# Antibody substitutions against a frataxin-like domain

The surface covered by the binder combined a helix near the target's N-terminus, a short helical turn and the face of several strands. The target was a frataxin-like domain protein from Neoehrlichia, and the binder was an antibody Fv.

Target sequence: MVKSLSISQFQNLACESLNSLLFLIENADYNNVLECDSYEGLIKIASEKNEYVISKHDFSMQIWVSSPLSGSVRFSYDSDLKIWCNEAGCNLVEFIKKEMHLLFNIVI

Starting design: VH: EVQLVQSGAEVKKPGSSVKVSCKASGYDITDSLMHWVRQAPGQSLEWIGYIQPDNGKTDYNQKFKNRATLTVDNPTNTAYMELSSLRSEDTAFYYCVNHQDGNSYWGQGTLVTVSS VL: DIQLTQSPSTLSASVGDRVTITCRASESTISRALATYTWFQQKPGKAPKLLMYAADELQSGVPSRFSGSGSGTEFTLTISSLQPDDFATYYCQQLLGNRSSFGQGTKVEVK

Modelled complex:
């Protein structure tokens, strides 16, 4: 079988990916319509009416997105492509770009 | 195939210590966390703690923090749980548990009996 | 640590019955985002067996009569038509930042 990530590899990739994603969102929010918070293994992106939570889950070695549009969406790391992919084949960054545009008119 | 094989049953006196081993096969223990859980006969499951073998990080249930010690021997692919200052209430089955990639693998359990 | 309470503690049922077991966590919104909820089945003399992970994902080889659901602090395990092999004790578990908590268990026994 193809070997999965080690727990340490997953933790590093996930935290780095969450930090990068938060940075992209904050820098694209020119009108300051979002409040963004960071916690260990979690970022929260909120407006008056909408809240995203993006978190790492060590049990499944996934990043989970709680989306007001899409509900719970789960991303696994593809070591060959070096991206986080959901079951539909969409990567995490593209998923977030699309939804930030749809809900907040933010272009990343 | 992931398997966790634990050391055999132990009978201990109050005040002593016990060290239970858990040998993993089918994966490298440095790749994931190892949890320890106990179950007194006829009672519910109780989490003791976990160890991350590649960096030695541990975390414990507050109940056991001063009496339990989790260690690993990476070359032998073996995890250990030591419980000190044993009491009769510590009589239980002790399990090592590995969660990885949404799966849960349990050792066969080690009965530790504490009696005078 | 999170307190998990299962109900009922004991359930008497017949083959063919629909059985529902509820697990309730003491924490709500932030715990849901960070937590992984699982269900285990345990038979006497055996280690627990994973039935469901992430509240609603069946393990490979688990019969489709088992289903899970939940939101917030309340999570359920349902057996749509109880079979003889399903008489066992069921435990819910929460993993939060790799710290674990178990419910007290629900024993499903023959009526």
């Amino acid at each position: 079988m193809v070997k999965s990530l080690s727990i340490s590899q997953f933790q590093n990739l996930a935290c780095e990916s969450l930090n990068s994603l938060l940075f992209l969102i904050e820098n694209a929010d020119y009108n300051n319509v979002l409040e963004c918070d960071s916690y260990e293994g979690l970022i929260k992106i909120a407006s008056e009416k909408n809240e995203y939570v993006i978190s790492k889950h060590d049990f499944s070695m996934q990043i989970w997105v709680s989306s007001p549009l899409s509900g719970s969406v789960r991303f696994s790391y593809d070591s060959d492509l070096k991206i986080w992919c959901n079951e539909a084949g969409c990567n995490l960054v593209e998923f977030i770009k699309k939804e930030m545009h749809l809900l907040f008119n933010i272009v990343i | 195939e992931v398997q966790l094989v634990q050391s055999g049953a132990e009978v201990k006196k109050p005040g002593s210590s016990v060290k239970v081993s858990c040998k993993a096969s089918g994966y490298d223990i440095t790749d994931s966390l190892m949890h320890w859980v106990r179950q007194a006969p006829g009672q519910s499951l109780e989490w003791i703690g976990y160890i991350q073998p590649d960096n030695g990080k541990t975390d414990y249930n507050q109940k056991f923090k001063n009496r339990a010690t989790l260690t690993v021997d990476n070359p032998t692919n073996t995890a250990y749980m030591e419980l000190s200052s044993l009491r009769s209430e510590d009589t239980a089955f002790y399990y090592c548990v590995n969660h990885q990639d949404g799966n849960s693998y349990w050792g066969q359990g080690t009965l530790v009996t504490v009696s005078s | 640590d999170i307190q998990l309470t299962q109900s009922p503690s004991t359930l008497s049922a017949s083959v063919g019955d629909r059985v529902t077991i509820t697990c309730r966590a003491s924490e709500s919104t932030i715990s849901r985002a960070l937590a992984t909820y699982t269900w285990f089945q345990q038979k006497p003399g055996k280690a627990p067996k994973l039935l469901m992970y992430a509240a609603d994902e069946l393990q490979s080889g688990v019969p489709s009569r088992f289903s899970g659901s939940g939101s917030g602090t309340e999570f359920t395990l349902t057996i749509s038509s109880l079979q003889p092999d399903d008489f066992a004790t069921y435990y819910c578990q929460q993993l939060l930042g790799n710290r674990s908590s178990f419910g007290q268990g629900t024993k499903v026994e023959v009526k």

Every structure and binding outcome here was predicted by computation, and none was measured. H: and L: mark the antibody's heavy and light chains, each numbered sequentially, and residues without a prefix belong to the target.

At the start, the heavy chain met I7, S8 and Q11, both chains gathered around F59, and the light chain reached the strand residues W64 and R74. Each design was compared with the template, the best design up to that point.

## H:D54N

H:D54N was predicted to bind far worse. The aspartate in CDR-H2 had hydrogen-bonded to S8, and with asparagine no reliable pose emerged. The two are similar in size, so the negative charge may have mattered.

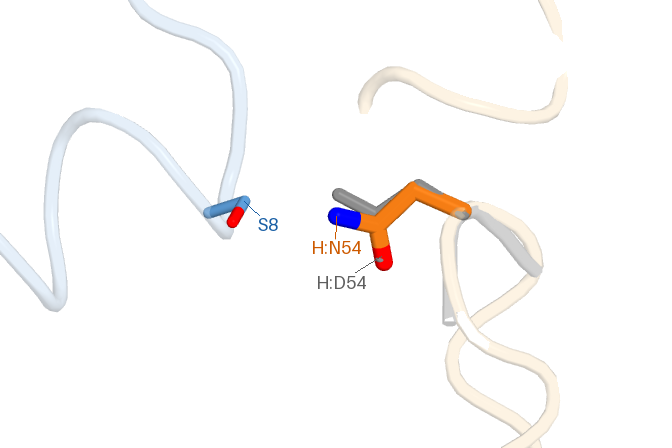
H:D54N near S8, overlaid on the template's pose, with the old side chain gray, the new one orange and target residues blue. Only one of the repeated predictions is pictured each time, with dashes for its possible hydrogen bonds; the description keeps to bonds found in a majority of the models.

## H:Q100Y

H:Q100Y ranked higher and became the template. In CDR-H3, glutamine had only grazed F59. Tyrosine hydrogen-bonded to the backbone of L5, S6 and I7 and packed against S6, I7 and M61, while neighboring H:D101 also gained contact with M61. A ring with a polar tip seemed suited to this mix of nonpolar side chains and exposed backbone.

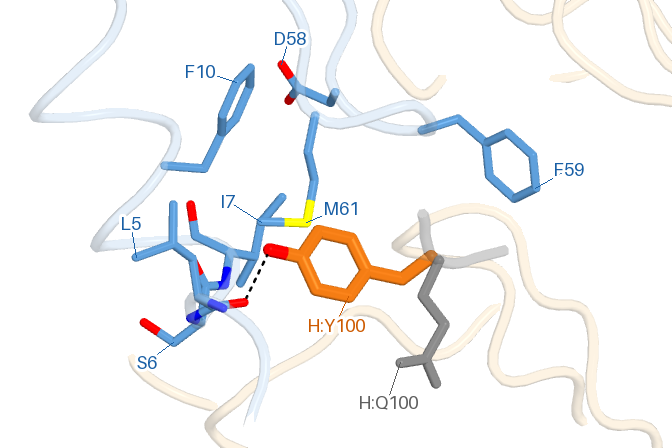
H:Q100Y with target residues L5, S6, I7, F59 and M61.

## H:D101F

H:D101F was predicted to weaken binding greatly. This CDR-H3 aspartate had hydrogen-bonded to S4, packed against M61 and made a backbone hydrogen bond with F59. The variant could not be placed with confidence, perhaps because the ring crowded the loop.

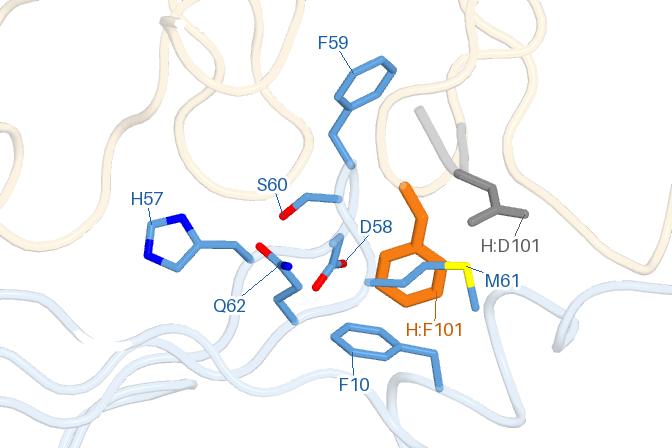
H:D101F overlaid on the template's pose, near F59, S60 and M61.

## L:L95P

L:L95P ranked far lower. Leucine in CDR-L3 had rested against F59, whereas proline gave no dependable pose. Its shorter reach and constrained backbone may have disrupted the seat for that aromatic ring.

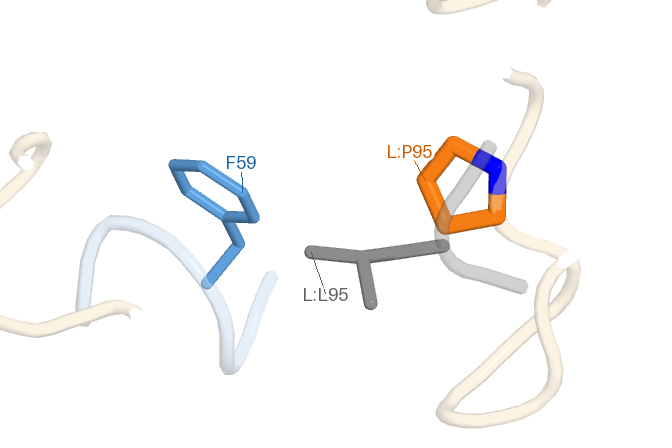
L:L95P beside target residue F59.

## H:Y100D

With H:Y100D, the design was predicted to bind worse. Aspartate merely brushed F59 and M61, giving up tyrosine's packing and hydrogen bonds, and H:D101 lost contact with M61. It was probably too short to reach the N-terminal backbone.

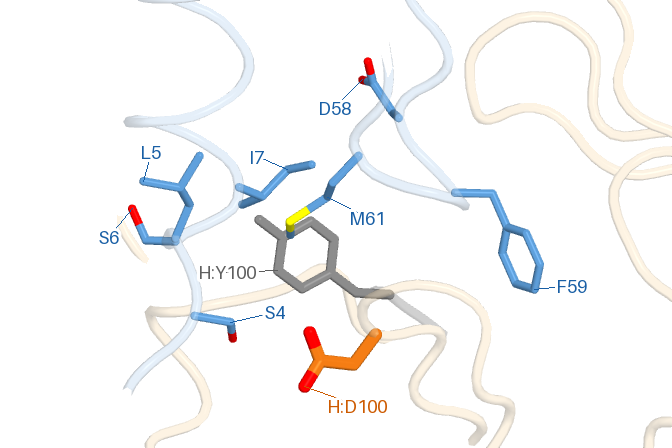
H:Y100D with L5, S6, I7, F59 and M61.

## H:D54Y

H:D54Y ranked far lower. Replacing the aspartate that bonded to S8 again left the pose uncertain. Since a small amide and a large aromatic both fared poorly, a carboxylate seemed preferred at the start of this helix, where negative charge is often favorable.

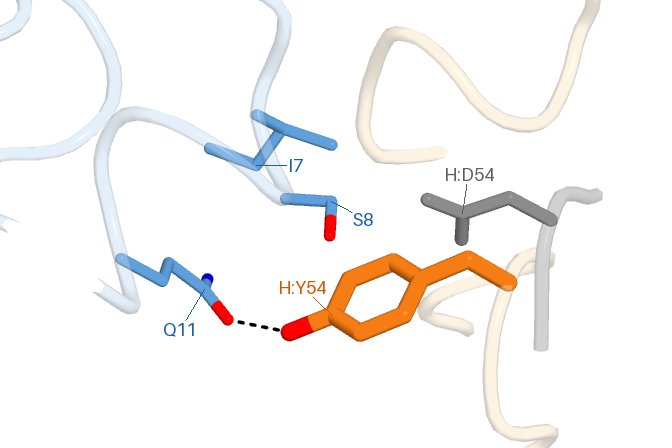
H:D54Y near I7, S8 and Q11.

## L:A55I

L:A55I was predicted to strengthen binding and was carried forward with H:Q100Y. The CDR-L2 alanine had made no consistent target contact, but isoleucine packed against W64. The larger nonpolar side chain likely covered more of the indole ring.

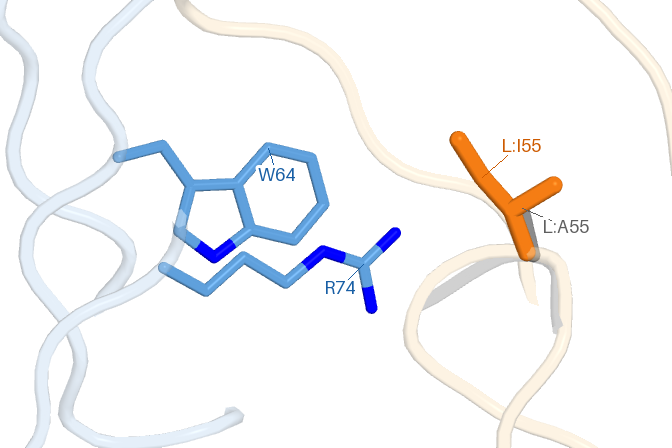
L:A55I with W64 and R74.

## H:S32N

H:S32N was predicted to bind far worse. Serine and asparagine at this CDR-H1 position both touched I7 only lightly, so the contacts did not explain the drop.

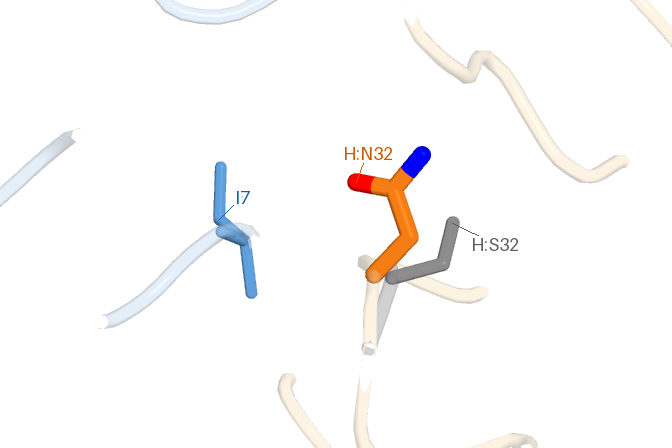
H:S32N beside I7.

## L:A54W

L:A54W ranked far lower. The CDR-L2 alanine had packed against W64 and hydrogen-bonded to R74 through its backbone. Tryptophan packed against both but lost that bond. Although L:T36 gained a hydrogen bond to H57, H:Y100 lost its packing on S6 and its bonds to the S6 and I7 backbone. The added bulk may have shifted the whole Fv.

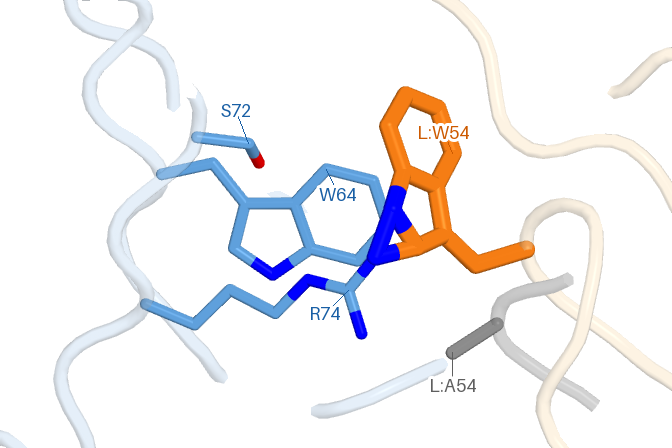
L:A54W with W64, S72 and R74.

## L:T36P

L:T36P was predicted to weaken binding. In CDR-L1, proline packed against H57 and W64, which threonine had only skimmed, and L:L34 gained contact with W64. However, L:L34 left L42, and L:A33 lost its backbone hydrogen bonds to S55 and H57. Proline probably reshaped the loop at a cost greater than the new packing repaid.

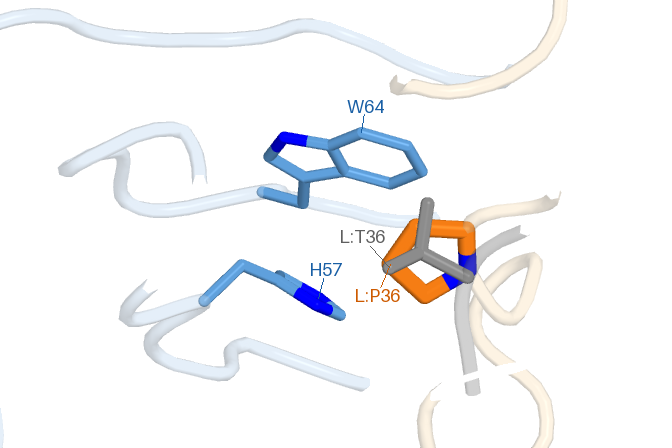
L:T36P with H57 and W64.

## L:L95F

The L:L95F design ranked lower. Phenylalanine packed against F59 as leucine had, but H:Y100 no longer packed on S6 or bonded to the S6 and I7 backbone. Together with the proline result, this suggested that leucine's size and shape suited the space beside F59.

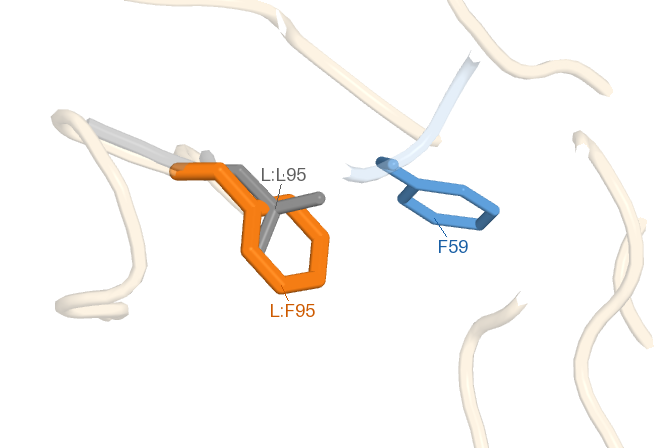
L:L95F beside F59.

## L:D56E

L:D56E left predicted binding about the same, and the template was retained. Either acid at this CDR-L2 position formed a salt bridge with R74, whose long, flexible side chain could presumably accommodate both lengths.

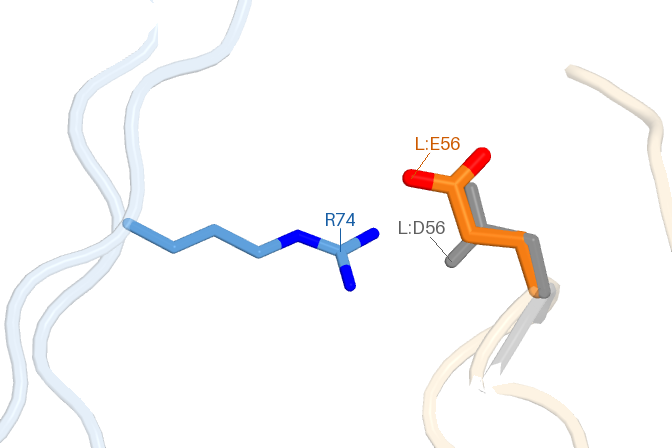
L:D56E with R74.

## L:Y53R

L:Y53R was predicted to bind worse. The framework tyrosine had lain against F59 and S60, while arginine hardly reached F59. H:Y100 also lost its bond to the S6 backbone. A flexible, charged side chain was apparently a poor substitute for a flat ring here.

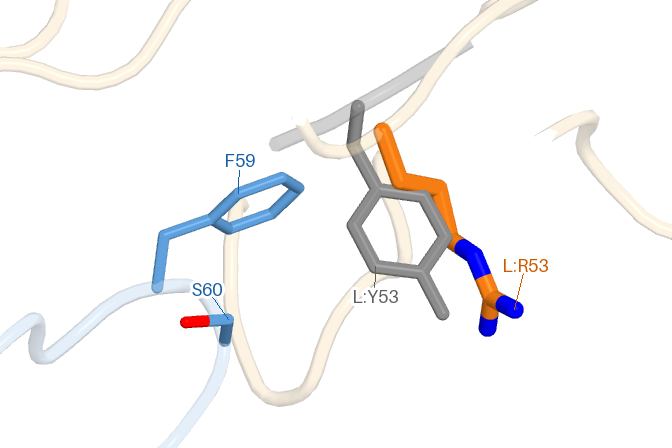
L:Y53R with F59 and S60.

## H:Y100R

H:Y100R ranked far lower. Arginine made only glancing contact with S4, L5 and F59, replacing none of tyrosine's hydrogen bonds or packing. H:D101 also lost M61, and L:I55 lost W64. Length and hydrogen-bond donors alone seemed insufficient at this site.

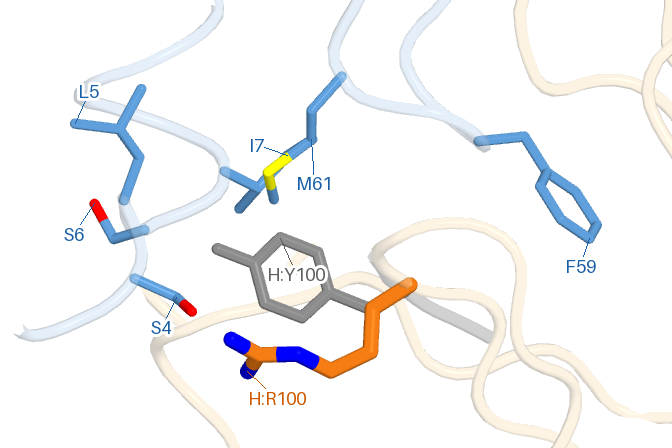
H:Y100R with S4, L5, S6, I7, F59 and M61.

## H:D101G

H:D101G was predicted to bind better and joined H:Q100Y + L:A55I in the template. Glycine kept the backbone hydrogen bond with F59 but gave up the S4 bond and M61 packing. H:Q52 also lost a bond to S8, and H:Y100 its bond to the I7 backbone. These losses did not account for the gain. Removing the side chain may have eased crowding or strain, which would also fit the phenylalanine result.

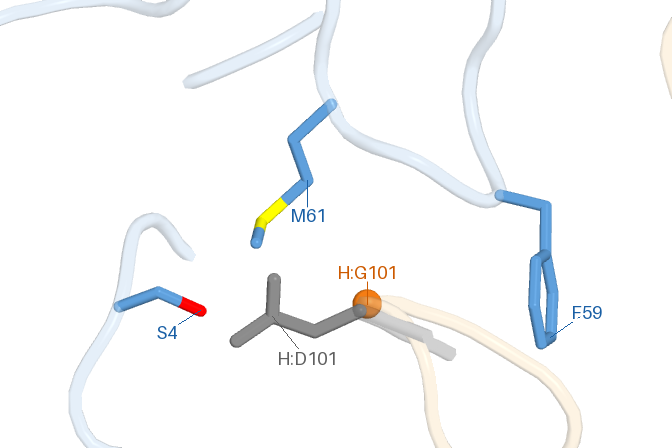
H:D101G with S4, F59 and M61.

## H:Y100L

H:Y100L was predicted to weaken binding greatly. Leucine still packed against I7 and M61, but lost tyrosine's packing on S6 and D58 and its bonds to the L5 and S6 backbone. H:Q52 regained its bond to S8. Nonpolar contact alone apparently could not replace a ring bearing a hydroxyl.

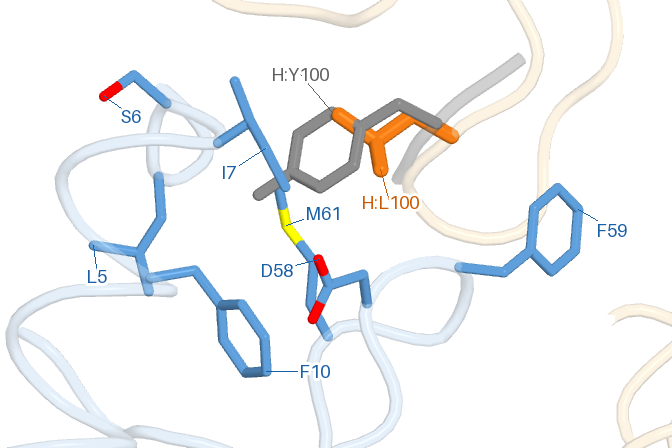
H:Y100L with L5, S6, I7, D58 and M61.

## The final design

The best design carried H:Q100Y + H:D101G + L:A55I. It ranked far higher than the starting design, and its interface was predicted with confidence.

Final sequence: VH: EVQLVQSGAEVKKPGSSVKVSCKASGYDITDSLMHWVRQAPGQSLEWIGYIQPDNGKTDYNQKFKNRATLTVDNPTNTAYMELSSLRSEDTAFYYCVNHYGGNSYWGQGTLVTVSS VL: DIQLTQSPSTLSASVGDRVTITCRASESTISRALATYTWFQQKPGKAPKLLMYAIDELQSGVPSRFSGSGSGTEFTLTISSLQPDDFATYYCQQLLGNRSSFGQGTKVEVK

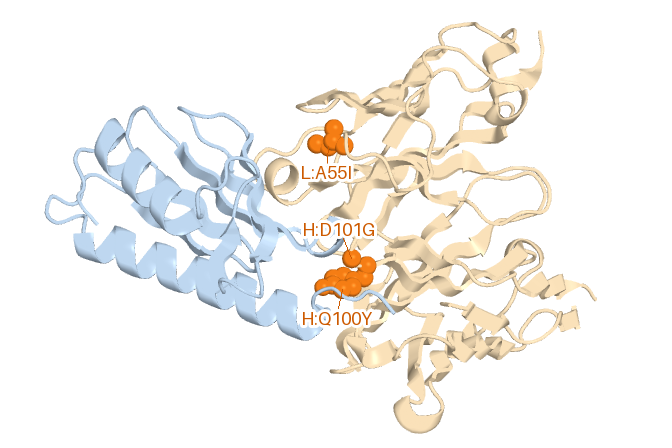
The final complex, with the target pale blue, the binder pale orange and side chains that differ from the start as orange spheres.

## What the predictions favored

At the target's N-terminus, the predictions favored tyrosine at H:100, packing against I7 and M61 while bonding to the L5 and S6 backbone. Glutamine, aspartate, arginine and leucine all ranked below it. Nearby, aspartate was preferred at H:54, facing S8, and serine over asparagine at H:32.

Around F59, they favored leucine at L:95, tyrosine at L:53 and glycine at H:101, whose backbone bonded to the target as did that of H:G102. H:H99 and L:L50 also lined this site but were not varied.

On the strands, they favored a small residue at L:54 and a larger nonpolar one at L:55 against W64. R74 accepted either acid at L:56, alongside a salt bridge from L:E57.

The changes to avoid were aromatic bulk at H:101, L:54 or L:95, proline at L:36 or L:95, arginine at L:53 and loss of the acid at H:54. Added packing ranked higher when existing backbone hydrogen bonds survived, and lower when it came at their expense.